The starting design is a 79-residue minibinder that lays two helices across one face of its target, an SMI1/KNR4 family protein from Lachnospiraceae whose sequence here may be a single domain. Every structure and every effect on binding described below is the output of a prediction model; none has been measured in a laboratory.

Target sequence: MNIVKLIQNKPDLITYSPASLDLIRQAEKDLNVLFAKDYVEYVSSFGIAVFDGHELTGICDKKRLDVVCNTREERELNSFVPDDWYVVENAGIDGIVIWQDKTGRIYQSMPNGQKEYIANSLAEYLDKQ
Starting binder sequence: NSPSSVERFRERRKYVRRRLKEELAKLGYPDQGIKIILLFASDPIADALRNMSQFPSIEDLVRKLLEAILNDPEFPSLQ

Here is the predicted structure of the unmutated complex.
């Protein structure tokens, strides 16, 4: 499923400005990661997206939803998580954080050091919710 | 399967955001202003929901959040 079509049809959608490729590549350099293709498509289209009680990270002026700030903060709190994952959503409760790797796989981490694969893509993750 | 704590929290956050949107609209805020306010309110909403047991009801939580938003000079106001 196309991530842009999935998100753009959500009721009460809140977005930011579409992010330029330059800003996206800078964020990758800042984190020393590669963003998955679907994450790049999502951020290119919306910057960030808030809908259905989700608050996805992205590229925006709000540090709370900025992917670089969020990933750096959560890496400090969850040092067991691989260096090549980036945060796509903080669940907001129980210290649960949602991550993605460069292939698009989605993982969940918990403060106790557990990490778990949960989806193959952003669209799959959001569709299961 | 019963909803997970994350799923339940997300549903409550969705509900609270909708209720705040409705109340701000009644007060005359335009749609774009409401979106900005709700984006700024993400942390206060999450904090209130994590402490939901301290409120008599979710509607009391909504009212207290709205009051906090309207009285806080850090939040965007009507133009």
């Amino acid at each position: 499923m196309n991530i842009v079509k999935l998100i753009q049809n959500k009721p009460d959608l809140i977005t930011y400005s579409p992010a330029s490729l330059d800003l996206i590549r800078q964020a990758e350099k800042d984190l020393n990661v590669l963003f998955a293709k679907d994450y790049v498509e999502y951020v290119s289209s919306f910057g960030i997206a808030v809908f259905d009680g989700h608050e996805l990270t992205g590229i925006c002026d709000k540090k709370r939803l900025d992917v670089v700030c969020n990933t750096r903060e959560e890496r400090e709190l969850n040092s067991f998580v691989p260096d090549d994952w980036y945060v796509v959503e903080n669940a907001g409760i129980d210290g649960i954080v949602i991550w993605q790797d460069k292939t698009g796989r989605i993982y969940q981490s918990m403060p106790n050091g557990q990490k778990e694969y949960i989806a193959n893509s952003l669209a799959e993750y959001l569709d299961k919710q | 399967n019963s909803p997970s704590s994350v799923e339940r929290f997300r549903e409550r956050r969705k509900y609270v955001r909708r209720r705040l949107k409705e109340e701000l609209a009644k007060l005359g805020y335009p749609d774009q202003g409401i979106k900005i306010i709700l984006l700024f309110a993400s942390d206060p909403i999450a904090d209130a929901l994590r402490n939901m047991s301290q409120f008599p009801s979710i509607e009391d939580l909504v009212r207290k959040l709205l009051e906090a938003i309207l009285n806080d000079p850090e939040f965007p106001s009507l133009q």

The first helix of the binder runs along a target surface that is rich in acid. Near its beginning, S5 hydrogen-bonds to target D94, V6 rests against target A91 and I96, and F9 sits on target G92 and I93. Further along come the basic residues. R10 lies over target G53 and H54 and hydrogen-bonds to H54 and Q129, R13 forms a salt bridge with target E55 and a hydrogen bond to the backbone of G53, and K14 pairs with target D52. R17 also reaches E55 while covering target V50, and K21 pairs with target D12. The second helix brings K35 and L38 against target I14, F40 against target K62, S42 to a hydrogen bond with E55, D43 to a salt bridge with target R64, and R50 to the backbone of target G92.

Trial 1 combines three replacements, S5P, R17Y and D43E. The modelled interaction gets stronger, and all three pass into the parent sequence. On paper much is given up: P5 only grazes target I93 and D94 where S5 had a hydrogen bond, E43 has no steady partner where D43 held target R64, and R10 loses its hydrogen bond to H54. Y17, however, still covers target V50 and exchanges the salt bridge with E55 for a hydrogen bond and closer packing. Tyrosine may suit this spot because it offers both an aromatic surface and a polar group, though the trial cannot separate its effect from the other two.

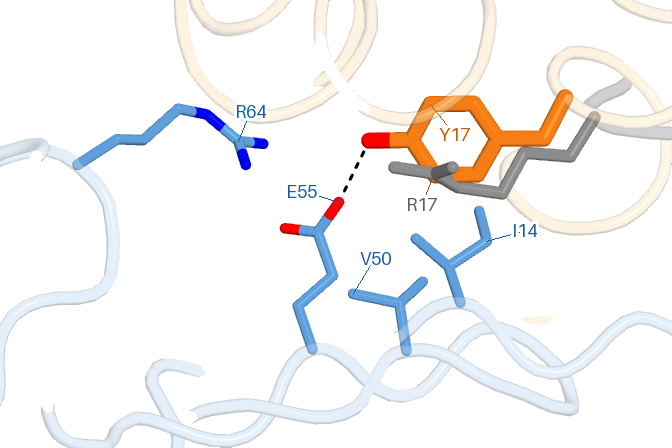
Close-up of R17Y, with the old side chain in gray, the new one in orange, and target residues I14, V50, E55 and R64 in blue. Only one of the repeated predictions is pictured each time, with dashes for its possible hydrogen bonds; some don't hold up in repeat predictions, and the text doesn't count them.

Trial 2 makes a single replacement in the middle of the first helix, R13Y. The modelled interaction gets much weaker, and the parent sequence stays as it is. In the parent, R13 forms a salt bridge with target E55 and hydrogen bonds to the backbone of G53 and A91. Y13 still touches E55 and hydrogen-bonds to it, and it also lies against target V50 and G53. R10 even gains a salt bridge with target E89 and a hydrogen bond to target Y125, while Y17 loses its hydrogen bond to E55. The likely cost is the positive charge beside E55, which tyrosine cannot supply.

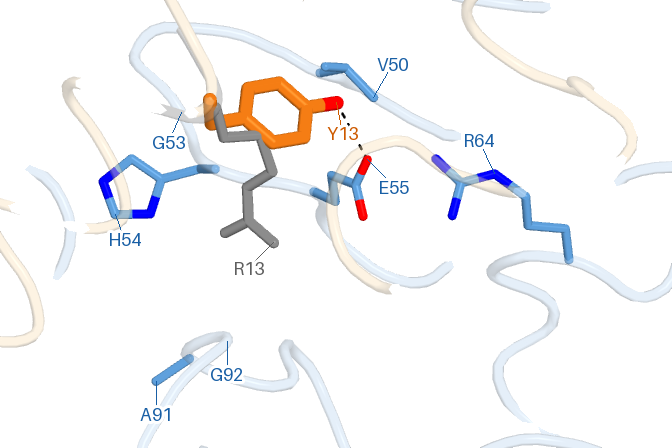
Close-up of R13Y beside target residues V50, G53, H54, E55, R64, A91 and G92.

Trial 3 turns to the far end of the same helix with K21H. The modelled interaction gets stronger, and H21 joins the parent sequence. The contacts do not explain this. K21 had a salt bridge with target D12, whereas H21 only brushes against that residue. Elsewhere, E43 now rests on target R64, but R13 also comes near R64, a neighbor of the same charge.

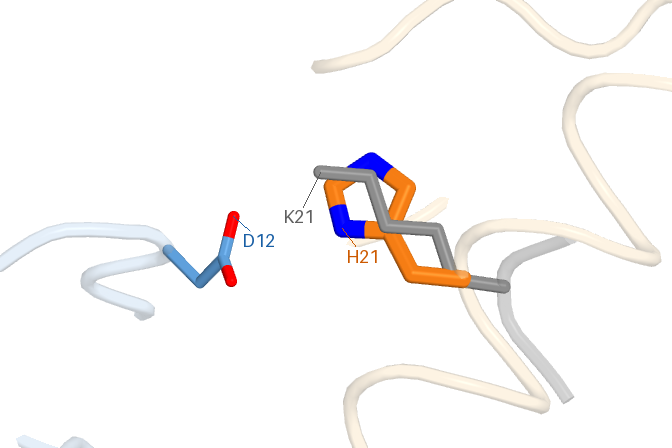
Close-up of K21H beside target residue D12.

Trial 4 replaces one hydrophobic residue of the second helix with another, L38M. The modelled interaction gets weaker, so L38 remains. Both side chains lie against target I14 and no other contact is seen to change, so the contacts give no reason for the loss. The prediction simply prefers leucine to methionine here.

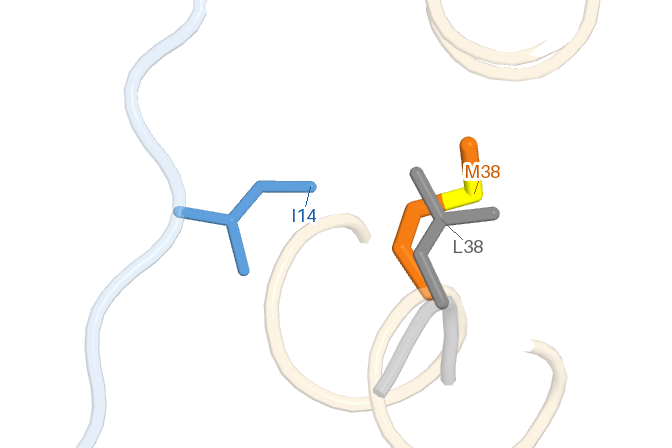
Close-up of L38M beside target residue I14.

Trial 5 brings together R13Q, L38Y and E43D. A much weaker modelled interaction follows, and the parent sequence is kept. In that parent, R13 holds target E55 and E89 and the backbone of G53, L38 covers target I14, and E43 rests on target R64. For the new trio the model finds no placement it can trust, so there are no new contacts to read and no way to divide the blame. Losing the charge at position 13 is one plausible contributor.

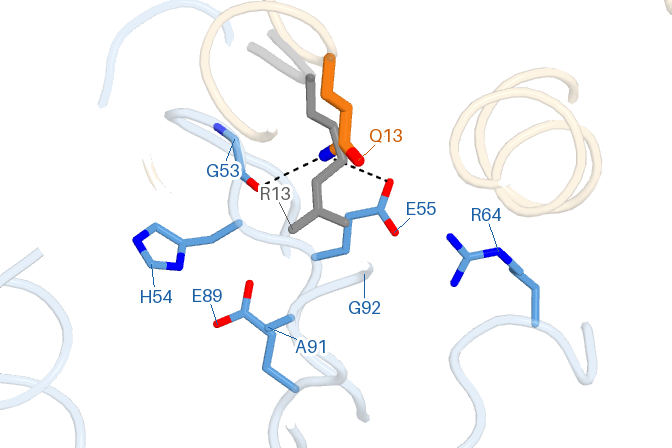
Close-up of R13Q beside target residues G53, H54, E55, R64, E89, A91 and G92.

Trial 6 joins R13K, E43D and A46N. This time the modelled interaction holds about level, and the parent sequence is not changed. K13 keeps the salt bridge with target E55 but gives up the one with E89 and the hydrogen bond to the backbone of G53. D43 adds a salt bridge with target R64, and N46, where alanine had only skimmed R64, hydrogen-bonds to E55. R10 turns from Q129 toward target E89 and Y125, and R50 reaches the backbone of G92. Gains and losses may roughly cancel, helped by a lysine that preserves the positive charge at position 13.

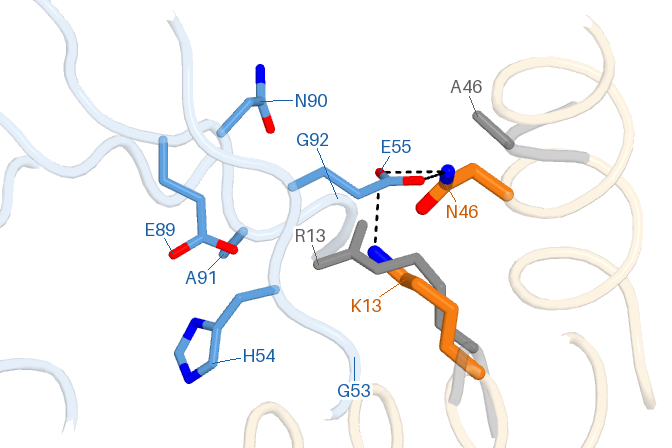
Close-up of R13K and A46N beside target residues G53, H54, E55, E89, N90, A91 and G92.

Trial 7 tests R13N, R18Y and L39Q together. The modelled interaction gets much weaker, and none of the three is carried forward. N13 keeps the hydrogen bond to the backbone of target G53 but loses both salt bridges, with E55 and E89. Y18 has no steady partner, where R18 had only skirted target D12. Q39 keeps contact with target I14, loses I48, and gains Y16 and a hydrogen bond to the backbone of T15. R10 picks up E89 and Y125, and S42 bonds through its backbone to target R64, while F9 loses its contact with G92 and K35 its bond to the backbone of L13. The missing charge at position 13 is a reasonable suspect, but the trial does not isolate it.

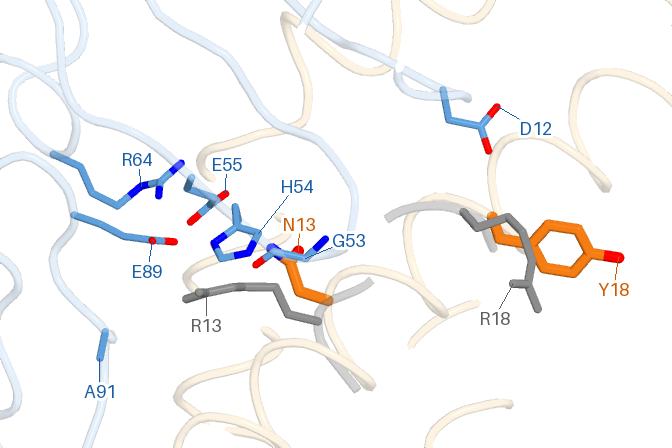
Close-up of R13N and R18Y beside target residues D12, G53, H54, E55, R64, E89 and A91.

Trial 8 makes the single replacement P5A at the start of the first helix. The modelled interaction is essentially unchanged, and P5 stays. Proline and alanine alike make only light contact with target I93 and D94. Two small side chains at the margin of the interface would be expected to matter little.

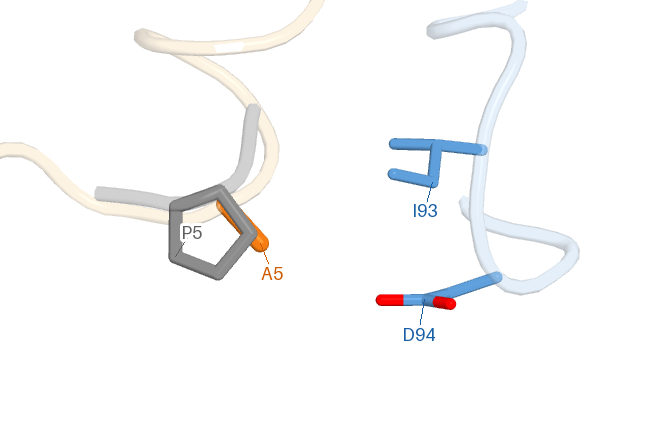
Close-up of P5A beside target residues I93 and D94.

Trial 9 changes three residues of the second helix, K35L, L38V and F40M. The modelled interaction gets weaker, and the parent sequence stands. K35 had a hydrogen bond to the backbone of target L13 and lay along I14; L35 merely grazes Y16. V38 still covers I14, while M40 loses the slight touch on target K62 that F40 had. Around them, I34 moves onto I14, L39 shifts from I14 to K62, R50 gains the backbone of G92, and R13 loses E89. Leucine cannot make the hydrogen bond that lysine made, which may account for part of the loss.

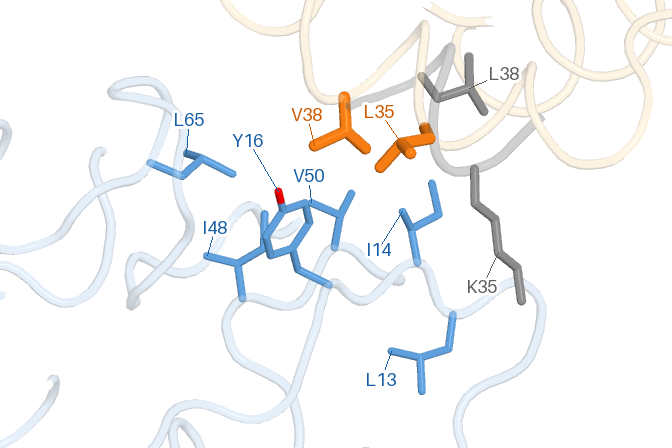
Close-up of L38V and K35L beside target residues L13, I14, Y16, I48, V50 and L65.

Trial 10 sets V6I, Y17R and R50K side by side. The modelled interaction gets much weaker, and all three are set aside. I6 actually touches more of the target, adding I93 and I96 to A91. R17 restores a salt bridge with E55 but loses the tyrosine's hydrogen bond to it and its contact with target I14. K50 makes slight contact with G92, where R50 had no steady partner. R10 gains a hydrogen bond to Y125, and K35 loses the backbone of L13. Giving up the aromatic surface at position 17 may be part of the cost, but the three effects remain entangled.

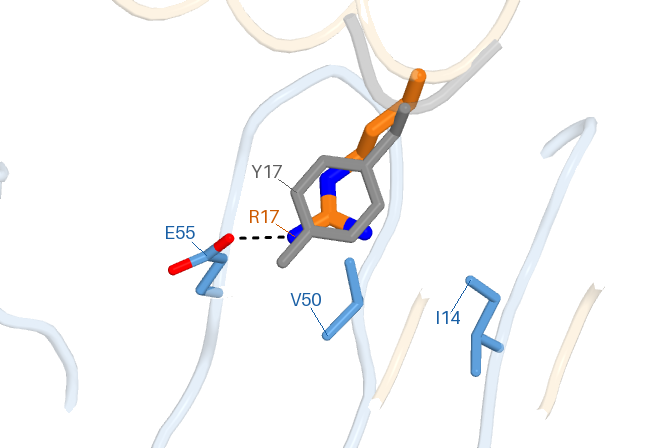
Close-up of Y17R beside target residues I14, V50 and E55.

Trial 11 puts an aromatic residue at a basic position, R10Y. The modelled interaction gets weaker, and R10 is retained. The arginine lies over target G53, H54 and Q129 and hydrogen-bonds to Q129. Y10 keeps H54, leaves G53 and Q129, and turns to E89, A91 and Y125, with hydrogen bonds to E89 and Y125. Those new bonds evidently do not compensate in the model, perhaps because tyrosine brings no positive charge to a region that contains E89.

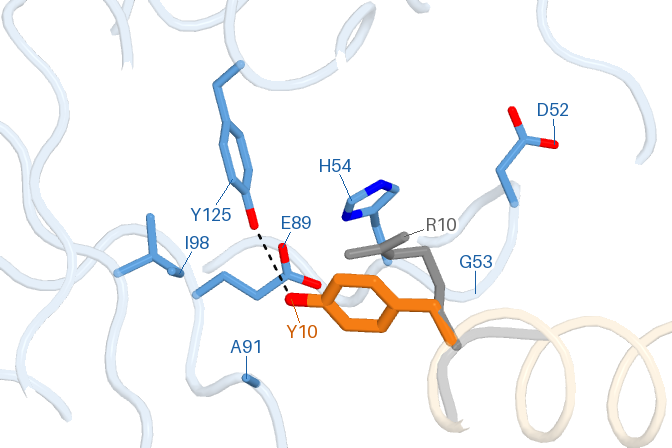
Close-up of R10Y beside target residues D52, G53, H54, E89, A91, I98 and Y125.

Trial 12 combines R10W, Y17F and L38M. The modelled interaction gets much weaker, and the parent sequence is unaltered. Before the change, R10 covers G53, H54 and Q129, Y17 touches I14 and V50 and hydrogen-bonds to E55, and L38 lies on I14. Afterward the model gives no dependable arrangement, so the new contacts cannot be described. Tryptophan lacks arginine's charge and phenylalanine lacks tyrosine's hydroxyl, either of which could contribute.

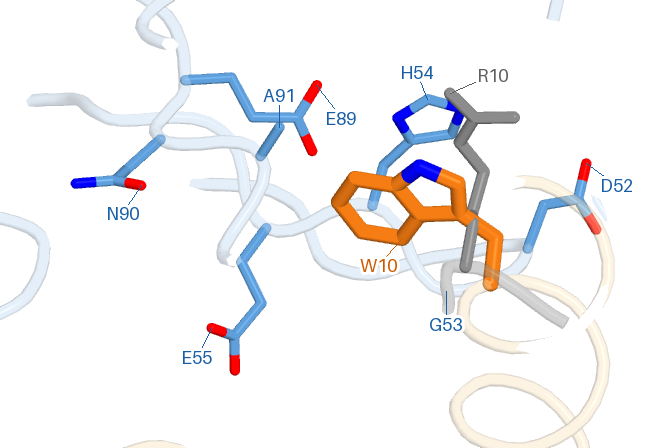
Close-up of R10W beside target residues D52, G53, H54, E55, E89, N90 and A91.

Trial 13 alters three hydrophobic or small positions, F9L, L39V and A46L. The modelled interaction gets weaker, and the parent sequence is kept. L9 holds on to target G92 and I93 but loses A91. V39 leaves I14 and I48 for K62, and L46 settles on G92 where A46 had lightly touched R64. R10 gains E89 and Y125 but leaves Q129, R50 bonds to the backbone of G92, R13 loses E89, and K35 loses the backbone of L13. Smaller side chains at 9 and 39 may fill the hydrophobic surface less well, though nothing here separates them from A46L.

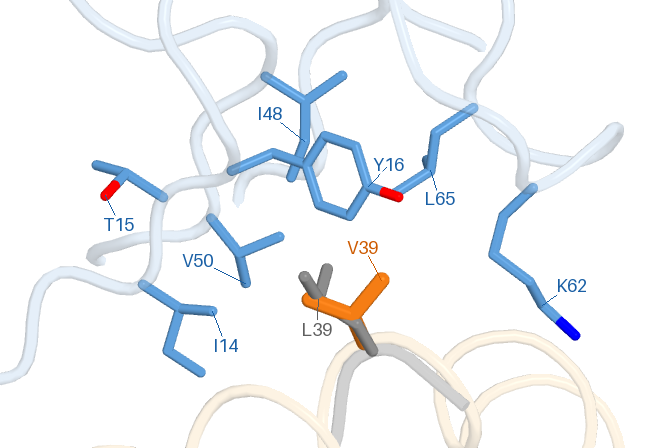
Close-up of L39V beside target residues I14, T15, Y16, I48, V50, K62 and L65.

Trial 14 returns to the tenth residue alone, with R10H. The modelled interaction gets weaker, and the arginine remains. H10 still lies over target G53 and H54 and hydrogen-bonds to E89, but it no longer reaches Q129. S42 gains a hydrogen bond from its backbone to target R64. Histidine is shorter than arginine and usually uncharged near neutral pH, which may explain why it is a poorer substitute.

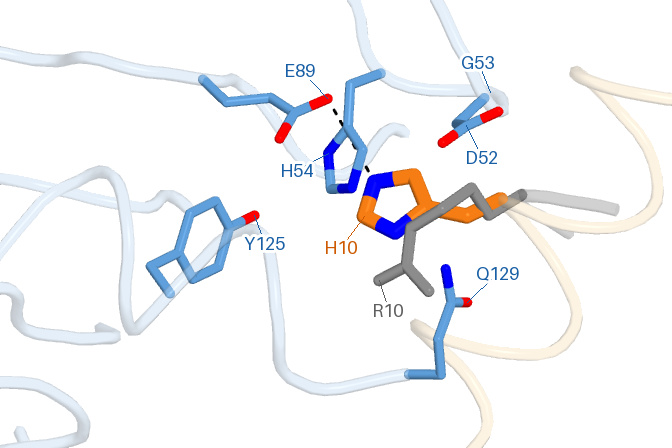
Close-up of R10H beside target residues D52, G53, H54, E89, Y125 and Q129.

Trial 15 makes one replacement on the second helix, R50Q. The modelled interaction gets stronger, and Q50 enters the parent sequence. R50 has no steady partner in the parent, whereas Q50 hydrogen-bonds to the backbone of target G92. A neutral, polar side chain may be well matched to a backbone partner that carries no net charge.

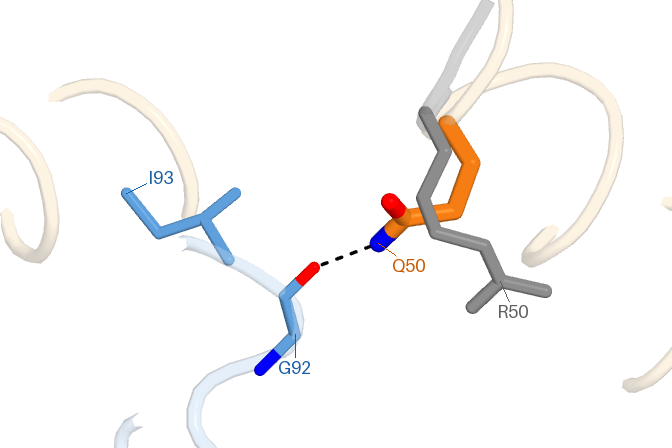
Close-up of R50Q beside target residues G92 and I93.

Trial 16 tests R13Q by itself. The modelled interaction gets much weaker, and R13 is retained. Q13 keeps a great deal: the hydrogen bond to the backbone of G53 and the packing against G53 and E55. R10 also gains a salt bridge with E89 and a hydrogen bond to Y125. What disappears is R13's pair of salt bridges with E55 and E89, so charge, more than shape, seems to be what this position provides.

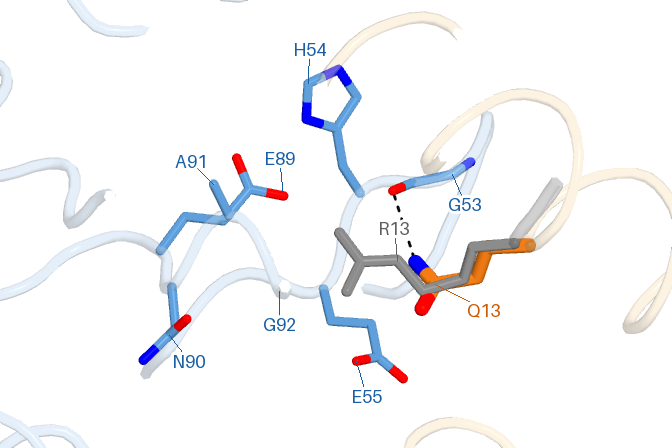
Close-up of R13Q beside target residues G53, H54, E55, E89, N90, A91 and G92.

Trial 17 joins R8Q, E43D and A46L. The modelled interaction gets stronger, and all three are carried into the parent sequence. Position 8 has no steady target contact before or after. D43 forms salt bridges with both K62 and R64 of the target, where E43 had only rested on R64. L46 now lies firmly against R64, and S42 bonds to R64 through both its backbone and its side chain. R13 is no longer crowded by the like charge of R64. An acid facing two basic residues is a sensible source of gain, but the credit belongs to the group.

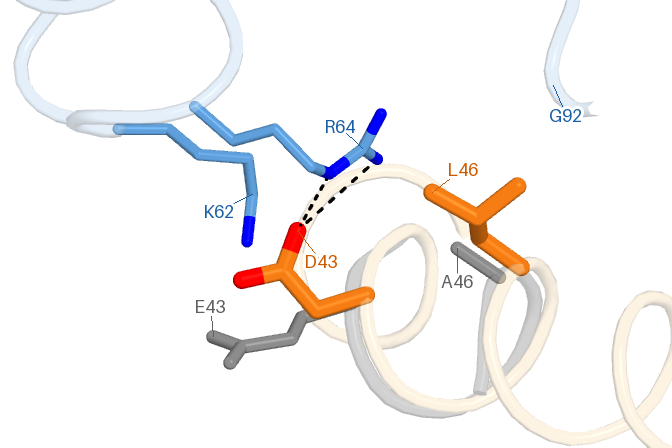
Close-up of E43D and A46L beside target residues K62, R64 and G92.

Trial 18 places a charge among hydrophobic residues with L39E. The modelled interaction gets weaker, and L39 stays. E39 still touches target I14 but loses I48. K35 gives up its hydrogen bond to the backbone of L13, and D43 adds a contact with K62. A charged side chain is probably costly beside isoleucines that offer it no partner.

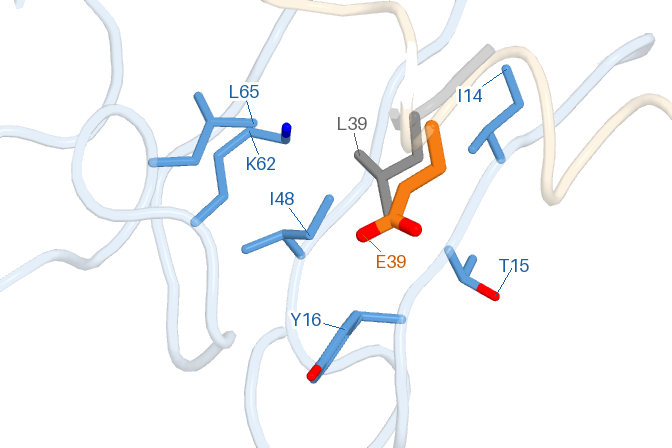
Close-up of L39E beside target residues I14, T15, Y16, I48, K62 and L65.

The overall best is therefore the parent sequence as it stood after trial 17. It differs from the start by S5P, R8Q, R17Y, K21H, A46L and R50Q, with position 43 back to its original aspartate, and its modelled interaction is much stronger than that of the starting design.

Final binder sequence: NSPSPVEQFRERRKYVYRRLHEELAKLGYPDQGIKIILLFASDPILDALQNMSQFPSIEDLVRKLLEAILNDPEFPSLQ

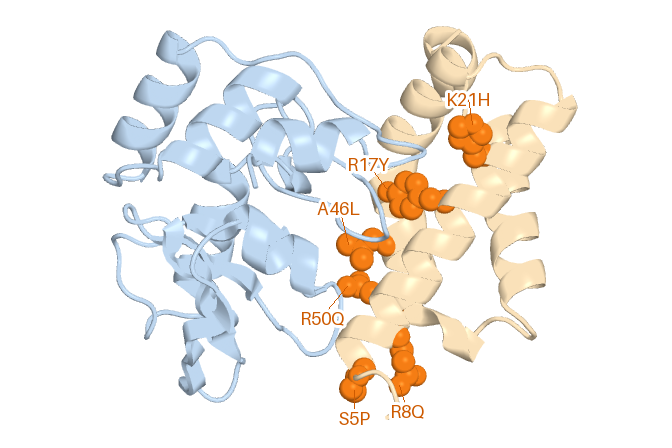
The whole final complex, with the target in pale blue, the binder in pale orange, and the side chains that differ from the start as orange spheres.

Taken together, the predictions favor a binder that answers this target's charges and covers its small hydrophobic patch. The clearest demand is a positive charge at position 13, facing target E55 and E89: tyrosine and glutamine each fail badly there alone, while lysine appears in a group that holds level. Position 10 favors arginine over tyrosine or histidine, even though both of those find hydrogen bonds of their own. At position 17 the evidence leans toward tyrosine, which touches I14 and V50 and bonds to E55, but arginine and phenylalanine were tried there only in company.

On the second helix, positions 38 and 39 call for leucine against target I14, with I48 also under L39; methionine at 38 and glutamate at 39 each weaken the prediction. K35, which bonds to the backbone of L13, and F9, which covers G92 and I93, look worth keeping, though their replacements were never tested alone. An acid at position 43 suits target K62 and R64, with aspartate making the fuller contacts in the final model. Leucine at 46 is less certain, since it appears in one group that weakens and one that strengthens. Glutamine at 50 is well supported by its bond to the backbone of G92, and histidine at 21 is favored for reasons the contacts do not show. Position 5 tolerates proline or alanine equally.

What to avoid, on these predictions, is removing the positive charge at 13 or 10, putting a charge at 39, and assuming that a new hydrogen bond repays a lost salt bridge.